# Side-chain requirements of a nanobody against beta-microseminoprotein

A leucine ends the chain of beta-microseminoprotein, and it offers a binder both a hydrophobic side chain and backbone groups for hydrogen bonding. The site examined here combines this leucine with a nearby tryptophan, an accessible strand and a glutamate. The binder is a nanobody of 113 residues.

Target sequence: MKSLLGTLVVLATFVTLCNSQCYLIPNKNVALNECQDLDGVSHPLNSVWKTKDCKECTCGQDAISCCNTAAIPVDYDTDKCQKIFNTETCTFTVVEKKDPGKTCAVTGWVL

Starting nanobody: QVQLQESGGGLVQAGGSLRLSCAASGNIFSYYAAGWYRQAPGKEREFVAAINPNGIPIYADSVKGRFTISRDNAKNTVYLQMNSLKPEDTAVYYCASKANRYWGQGTQVTVSS

Predicted starting complex, target first:
């Protein structure tokens, strides 16, 4: 019987750690001159596309490389505030956890 | 790969204005956030302003209302219009993009009293 734990491990190994702004999905079908993304959609070799969560992906010979496109907030009060991503604007905002209608100060961003 | 080149720095009197430019050697600003950091002597580098790919700007509190970031994607260039300059704005200004992987060499801004 395949276990839920075994499935999670396989998924984790396919989405390997890159730097904080990009991730890689290994391309096991290099001989087909295309990549298959996590949703099962095929992309030609060297093609570039945007995901619905606002990443830019490229089909390389060995892997799909997906990178953040938006400025990412990194310096704010993490006890009282949380970052929220808006997929329509492809931007982060930082808001109070108790009142998401109120924004928080952010003193550092990664561009 | 992609190179960033700042220009437009210089010496200006307090209350004056300067416009910085950051030209990219490739089409990067249509896809990635880009912006400006600055570093004064003996201080840590600090965030100044950024522009997201959709054109939405972000500003540090210390420059809000005085600085305006913009871009021209046809010229692969990001601009920082700096108005009402103060001596504390004196620094080397650096352009950065693509998860802080690409940096320019910096351009000096000096604001005299």

All structures and binding outcomes below are computed predictions rather than measurements. Residues are numbered sequentially along each chain, without an antibody numbering scheme.

In the starting complex, CDR1 lies against target E56 and the strand around T69. CDR2 reaches target A71, T89 and T91, while CDR3 forms backbone hydrogen bonds with the target's terminal L111. Framework residues Y37 and F47, together with I58, engage target W109. Each variant is made from, and compared with, the parent sequence, meaning the best design up to that point. Substitutions always refer to the nanobody.

## 1. Y32R+G35S+A99V

Y32 in CDR1 hydrogen-bonds to target E56 and rests against N68 and T69. G35 grazes target L111, and A99 in CDR3 contacts target Q21 and the L111 backbone. The variant is predicted to bind far worse and is discarded. No reliable pose emerges, so the loss cannot be traced to a particular contact.

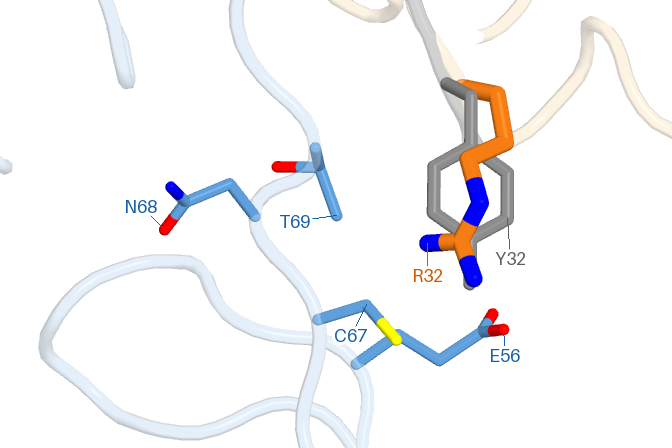
Y32R is overlaid on the parent pose near target E56, N68 and T69, with the old side chain gray, the new one orange and target residues blue. Throughout, dashed lines are the polar contacts of just the one model drawn; the text goes by what most predictions agree on, which may be fewer bonds.

## 2. Y32Q+S97V+N100F

Y32 is replaced along with two CDR3 residues: S97, which skims target L111, and N100, which hydrogen-bonds to its backbone. This variant is expected to lose affinity. Q32 still bonds to target E56 but lacks the ring's contacts with N68 and T69, and neither V97 nor F100 finds a stable partner. The pose shifts and binder A33 leaves the target strand, which suggests that a bond to E56 is not enough to hold CDR1 in place.

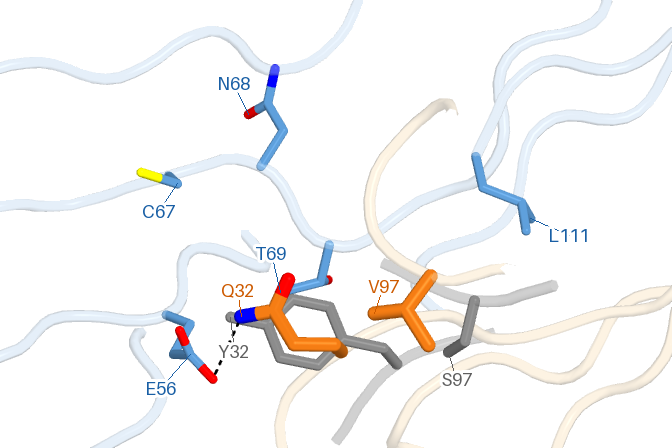
Y32Q and S97V are shown with target E56, N68, T69 and L111.

## 3. Y32R+P53T+A96H

Y32 and the CDR2 residue P53 both lean on target T69, whereas A96 only brushes target L111. Replacing all three impairs predicted binding, and the complex has no dependable geometry. Arginine could in principle pair with target E56, but charge complementarity does not appear to rescue this combination.

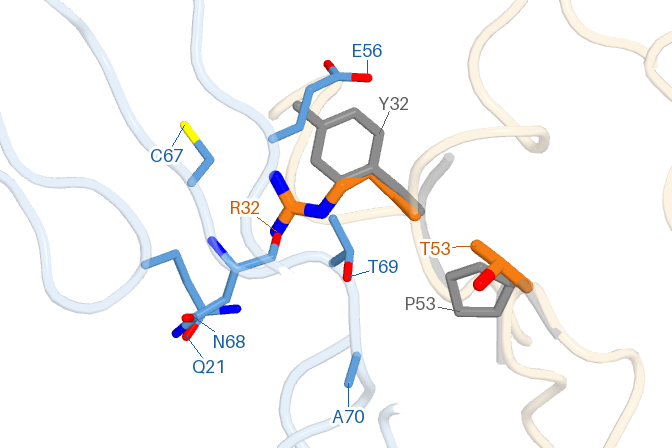
Y32R and P53T are superimposed on the parent pose beside target E56, N68, T69 and A70.

## 4. Y32R+G35D

Arginine again replaces the tyrosine beside target E56, and aspartate replaces the glycine near target L111. The variant binds far worse in the model, with no trustworthy pose. Both variants that pair Y32R with a side chain at position 35 fare worse than the one that keeps glycine, hinting at limited room there.

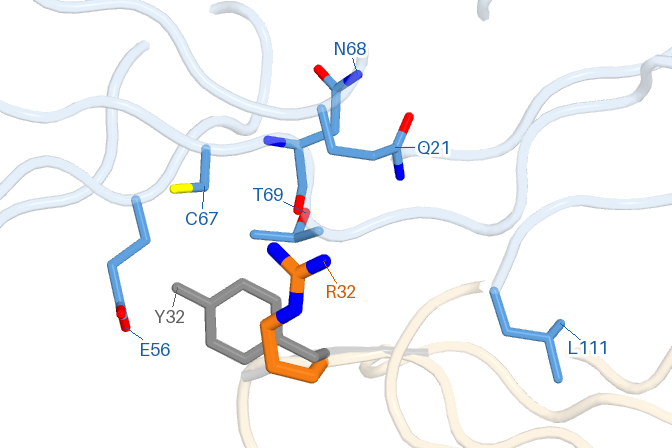
Y32R is placed on the parent pose with target E56, N68, T69 and L111.

## 5. Y32F+N52T

Y32F removes the hydroxyl that bonds to target E56. N52T shortens a CDR2 residue that bonds to the target A71 backbone and touches T91. Computed affinity falls, and the pose is uncertain. Threonine may be too short to replace the asparagine contacts, although the two substitutions cannot be separated here.

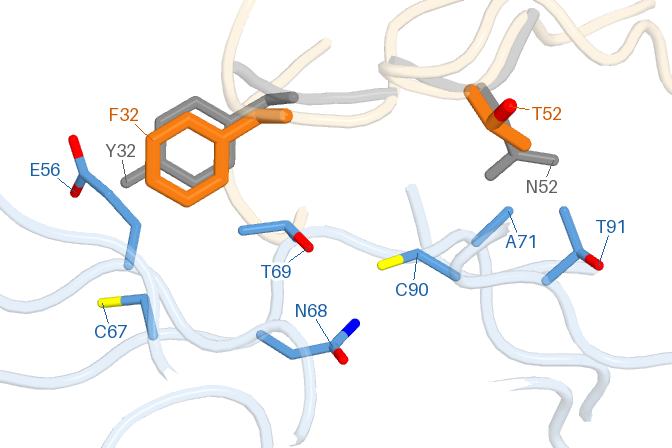
Y32F and N52T appear with target E56, T69, A71 and T91.

## 6. A33S+N54R

A33 pairs its backbone with target T69 and fits against A70 and A71, while N54 bonds to the target T89 backbone. The substitutions weaken modelled binding, so the starting design remains the parent sequence. S33 keeps the backbone pairing and adds a hydrogen bond, but gives up the alanine's packing. R54 reaches target E88 and C90, and binder N52 moves from target A71 and T91 to T89 and C90. The added polar contacts apparently fail to repay those lost.

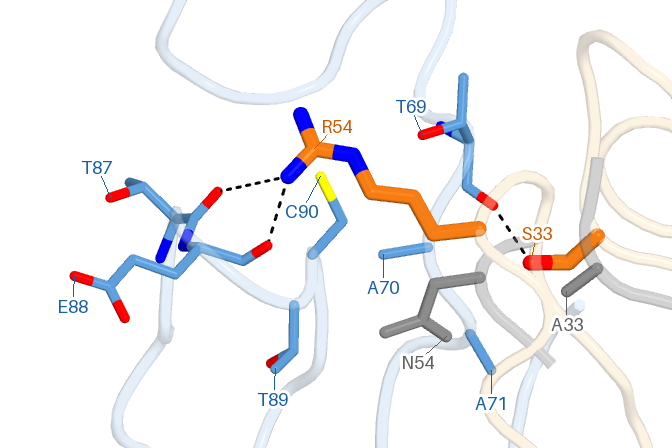
A33S and N54R are drawn with target T69 to A71 and T87 to C90.

## 7. Y31N+A96L

Y31 in CDR1 lies against target E56 without a hydrogen bond, and A96 scarcely reaches target L111. The variant is predicted to bind better and becomes the parent sequence. N31 donates a hydrogen bond to target E56, and L96 meets the terminal leucine. Binder K98 also gains contacts with target Q21, N68 and T69, although Y32, A50 and A99 lose some packing. Either substitution could account for the gain.

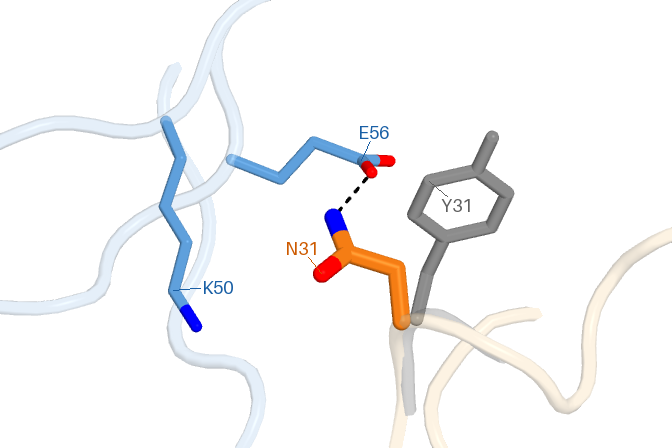
Y31N is shown beside target K50 and E56.

## 8. Y32F+L96A

These substitutions remove the Y32 hydrogen bond to target E56 and the L96 contact with target L111. The variant is expected to keep about the same affinity and is not adopted. F32 covers target E56, C67, N68 and T69, and binder A50 and A99 recover their packing as K98 loses its recent contacts. The hydroxyl and the leucine thus seem dispensable, at least when removed together.

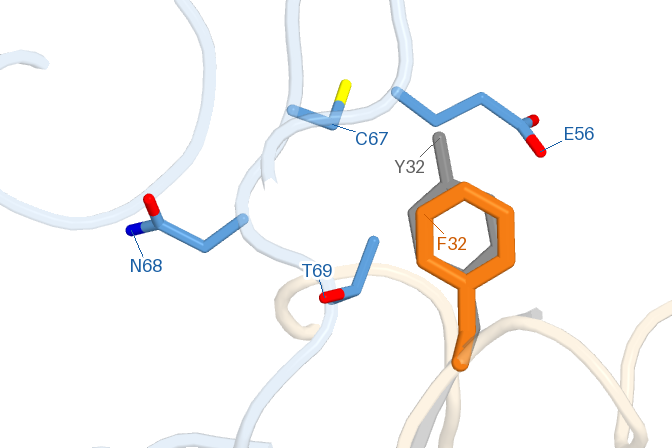
Y32F is seen against target E56, C67, N68 and T69.

## 9. P53S+K98V

P53 touches target T69. K98 in CDR3 hydrogen-bonds to target Q21 and the A70 backbone, and runs along N68, T69 and L111. The pair of substitutions impairs predicted binding. S53 bonds to target K50 and T69, while V98 retains some packing but no hydrogen bonds. Binder A33 and N52 both lose hold of target A71, which may outweigh the new bonds.

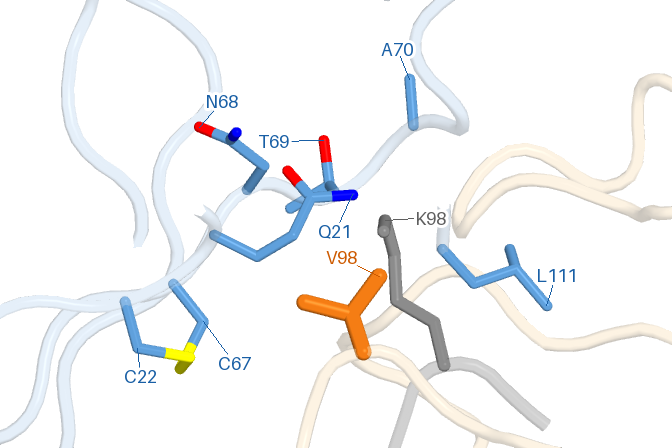
K98V is drawn among target Q21, N68, T69, A70 and L111.

## 10. Y32S+A34M+N54E

In the parent sequence, Y32 contacts target E56 and T69, A34 lies at the fringe of target L111, and N54 bonds to target T89. The variant is modelled to bind worse. E54 forms a salt bridge with target K50, but S32 and M34 make almost no contact, and binder N52 again leaves target A71 and T91. The salt bridge probably cannot offset the missing ring and the rearranged CDR2 contacts.

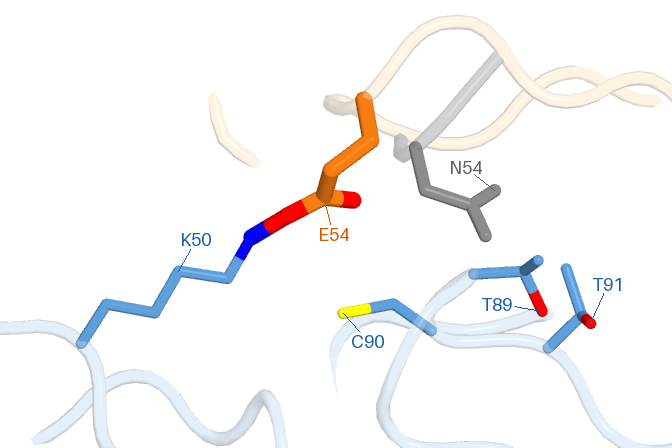
N54E is shown with target K50, T89, C90 and T91.

## 11. Y32F+L96A+K98G

The substitutions beside target E56 and L111 from variant 8 return, now with removal of the lysine side chain that spans target Q21 and N68 to A70. The variant is predicted to gain affinity and becomes the parent sequence. G98 makes no lasting contact, but the pose shifts: binder N100 pairs its backbone with target L111, and I56 releases target T89 and T91.

Only K98G distinguishes this design from variant 8, so it earns the credit in this background. Since valine accompanies a loss in variant 9, the benefit plausibly comes from glycine's small size or backbone freedom, which may let CDR3 settle against the target.

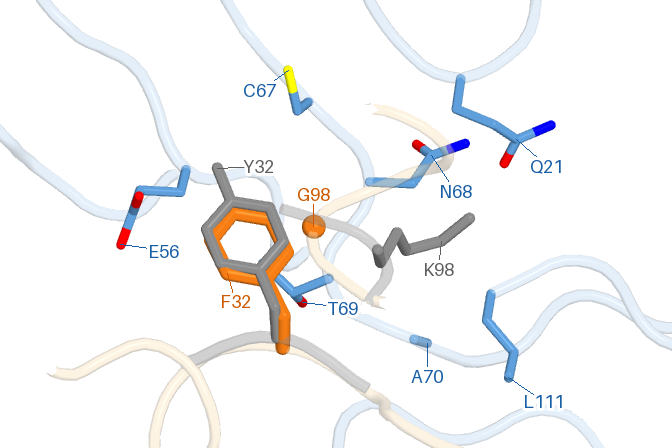
Y32F and K98G appear with target Q21, E56, C67 to A70 and L111.

## 12. A99G+R101E

In CDR3, A99 now sits against target Q21 and C67, and R101 against target C22 and C67. Replacing them weakens computed binding. G99 makes only glancing contacts, and E101 turns to bond with target N19. Binder F32 moves from target E56, N68 and T69 toward Q21 and C22, suggesting that these CDR3 residues help keep CDR1 in register.

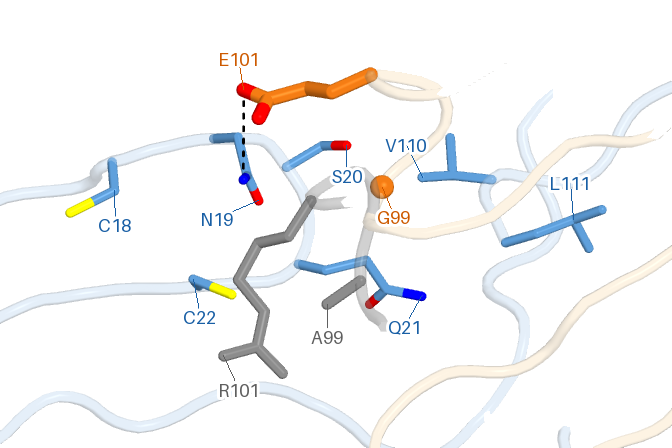
A99G and R101E are shown near target N19, Q21, C22 and L111.

## 13. N31K+G35W

N31 is only marginally in contact with target E56 and T69 in this parent sequence, as is G35 with target L111. The variant is predicted to bind far worse and yields no credible pose. Lysine might complement the glutamate, but tryptophan probably crowds the space around the target's terminus, in keeping with the earlier losses involving position 35.

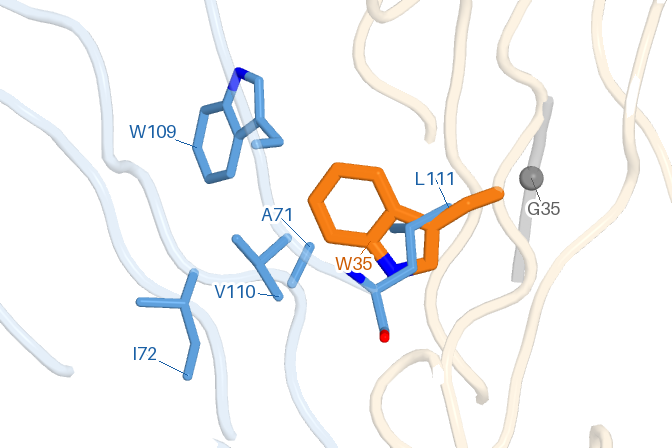
G35W is overlaid on the parent pose beside target A71, I72 and W109 to L111.

## 14. P53A+R101Y

P53 rests on target T69, and R101 on target C22 and C67. The variant is expected to lose much of its affinity. A53 preserves the T69 contact, whereas Y101 has no consistent partner, and binder F32 again loses target E56, N68 and T69. Both variants lacking R101 show this displacement, making the arginine's removal the likelier cause, though neither isolates it.

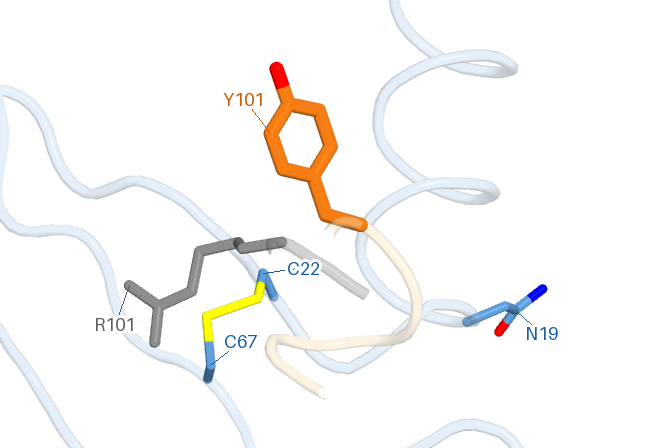
R101Y is drawn with target N19, C22 and C67.

## 15. F32Y+P53N

F32 covers target E56 and C67 to T69, with P53 also touching T69. The substitutions leave predicted binding about unchanged, and the parent sequence is retained. Y32 restores the hydrogen bond to target E56, and N53 bonds to target T69 and the C90 backbone. These bonds bring no evident advantage, perhaps because they merely replace bonds to water.

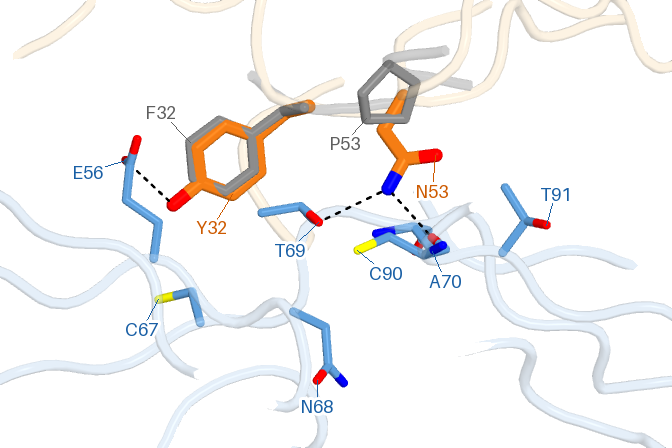
F32Y and P53N are seen with target E56, T69, A70 and C90.

## 16. A33E+G35Y

Two small CDR1 residues are enlarged: A33, which lies along target T69 to A71, and G35, near target L111. The variant binds far worse in the model, and no pose is well defined. Steric crowding is a reasonable inference at either position, and glutamate would also bring a charge against the target's alanines.

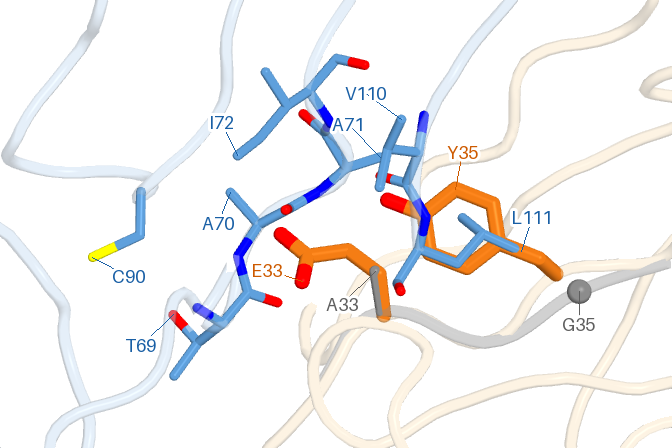
A33E and G35Y are superimposed on the parent pose near target T69 to I72 and L111.

## 17. N52H+N100H

N52 bonds to the target A71 backbone and touches T91, while N100 pairs its backbone with target L111. The variant is predicted to gain affinity and becomes the parent sequence. Both histidines preserve those interactions and extend them, H52 onto target A70 and H100 onto target V110. Binder I56 also regains target T89. Added packing with intact hydrogen bonds is the likely explanation, although each histidine's share is unknown.

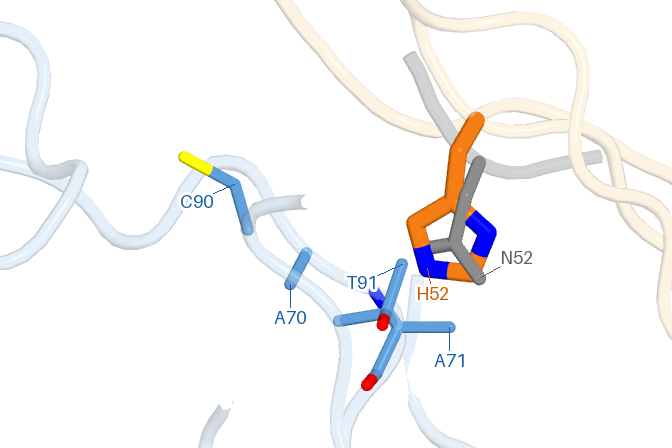
N52H is shown against target A70, A71, C90 and T91.

## 18. G35A+N54M

G35A adds just a methyl group near target L111, and N54M removes the amide at the position that bonds to target T89. Together they severely impair computed binding, leaving no reliable pose. Even alanine may be too large at position 35, but losing the asparagine could also contribute.

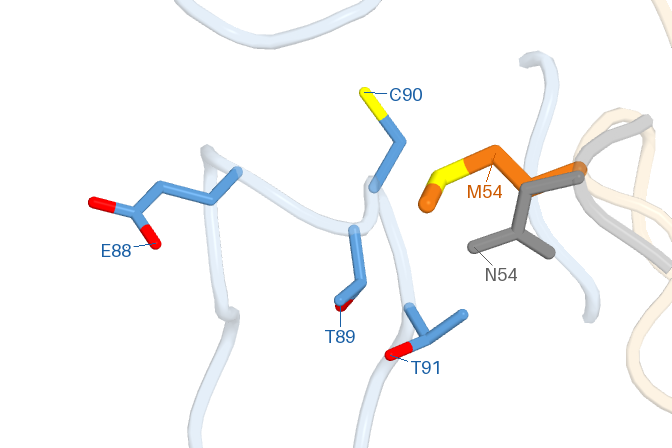
N54M is placed on the parent pose beside target E88 to T91.

## 19. A33L+I58L

A33 fits against target A70 and A71 while pairing with T69, and I58 contacts target W109. The variant is predicted to bind far worse, and its pose is unresolved. I58L is the more conservative change, so the likelier explanation is that L33 pushes the paired backbones apart.

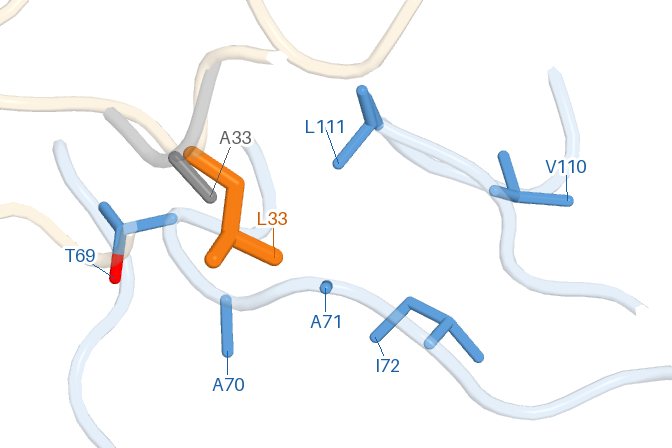
A33L is overlaid on the parent pose with target T69 to I72, V110 and L111.

## The final design and the preferences of the site

The best design is variant 17, which carries Y31N+Y32F+N52H+K98G+N100H relative to the start. It is predicted to bind far better than the starting nanobody, and its interface is modelled with confidence.

Final sequence: QVQLQESGGGLVQAGGSLRLSCAASGNIFSNFAAGWYRQAPGKEREFVAAIHPNGIPIYADSVKGRFTISRDNAKNTVYLQMNSLKPEDTAVYYCASGAHRYWGQGTQVTVSS

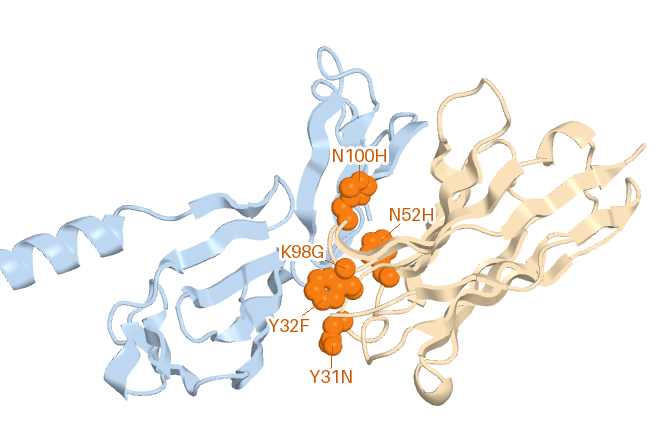
The whole final complex is shown with the target pale blue, the binder pale orange and side chains that differ from the start as orange spheres.

In CDR1, the predictions favor asparagine at position 31 to hydrogen-bond with target E56, an aromatic ring at 32 to cover E56 and the neighboring strand, and alanine at 33 to pair closely with target T69. In CDR2, they favor histidine at 52, combining packing with a bond to the target A71 backbone, and asparagine at 54 for target T89, supported by I56.

The target's terminal segment, W109 to L111, is held by binder Y37, F47, A50, I58 and H100 through packing and hydrogen bonds to its backbone. In CDR3, the predictions prefer glycine at 98, with A99 and R101 lying against target Q21, C22 and C67.

The predictions disfavor any side chain tried at position 35, anything larger than alanine at 33, a nonaromatic residue at 32, and replacement of N54 or R101, although each pattern rests on combined substitutions. Extra hydrogen bonds or a salt bridge do not reliably improve modelled binding. The site appears to reward small residues where the chains approach closely, and added packing where it leaves the backbone hydrogen bonds intact.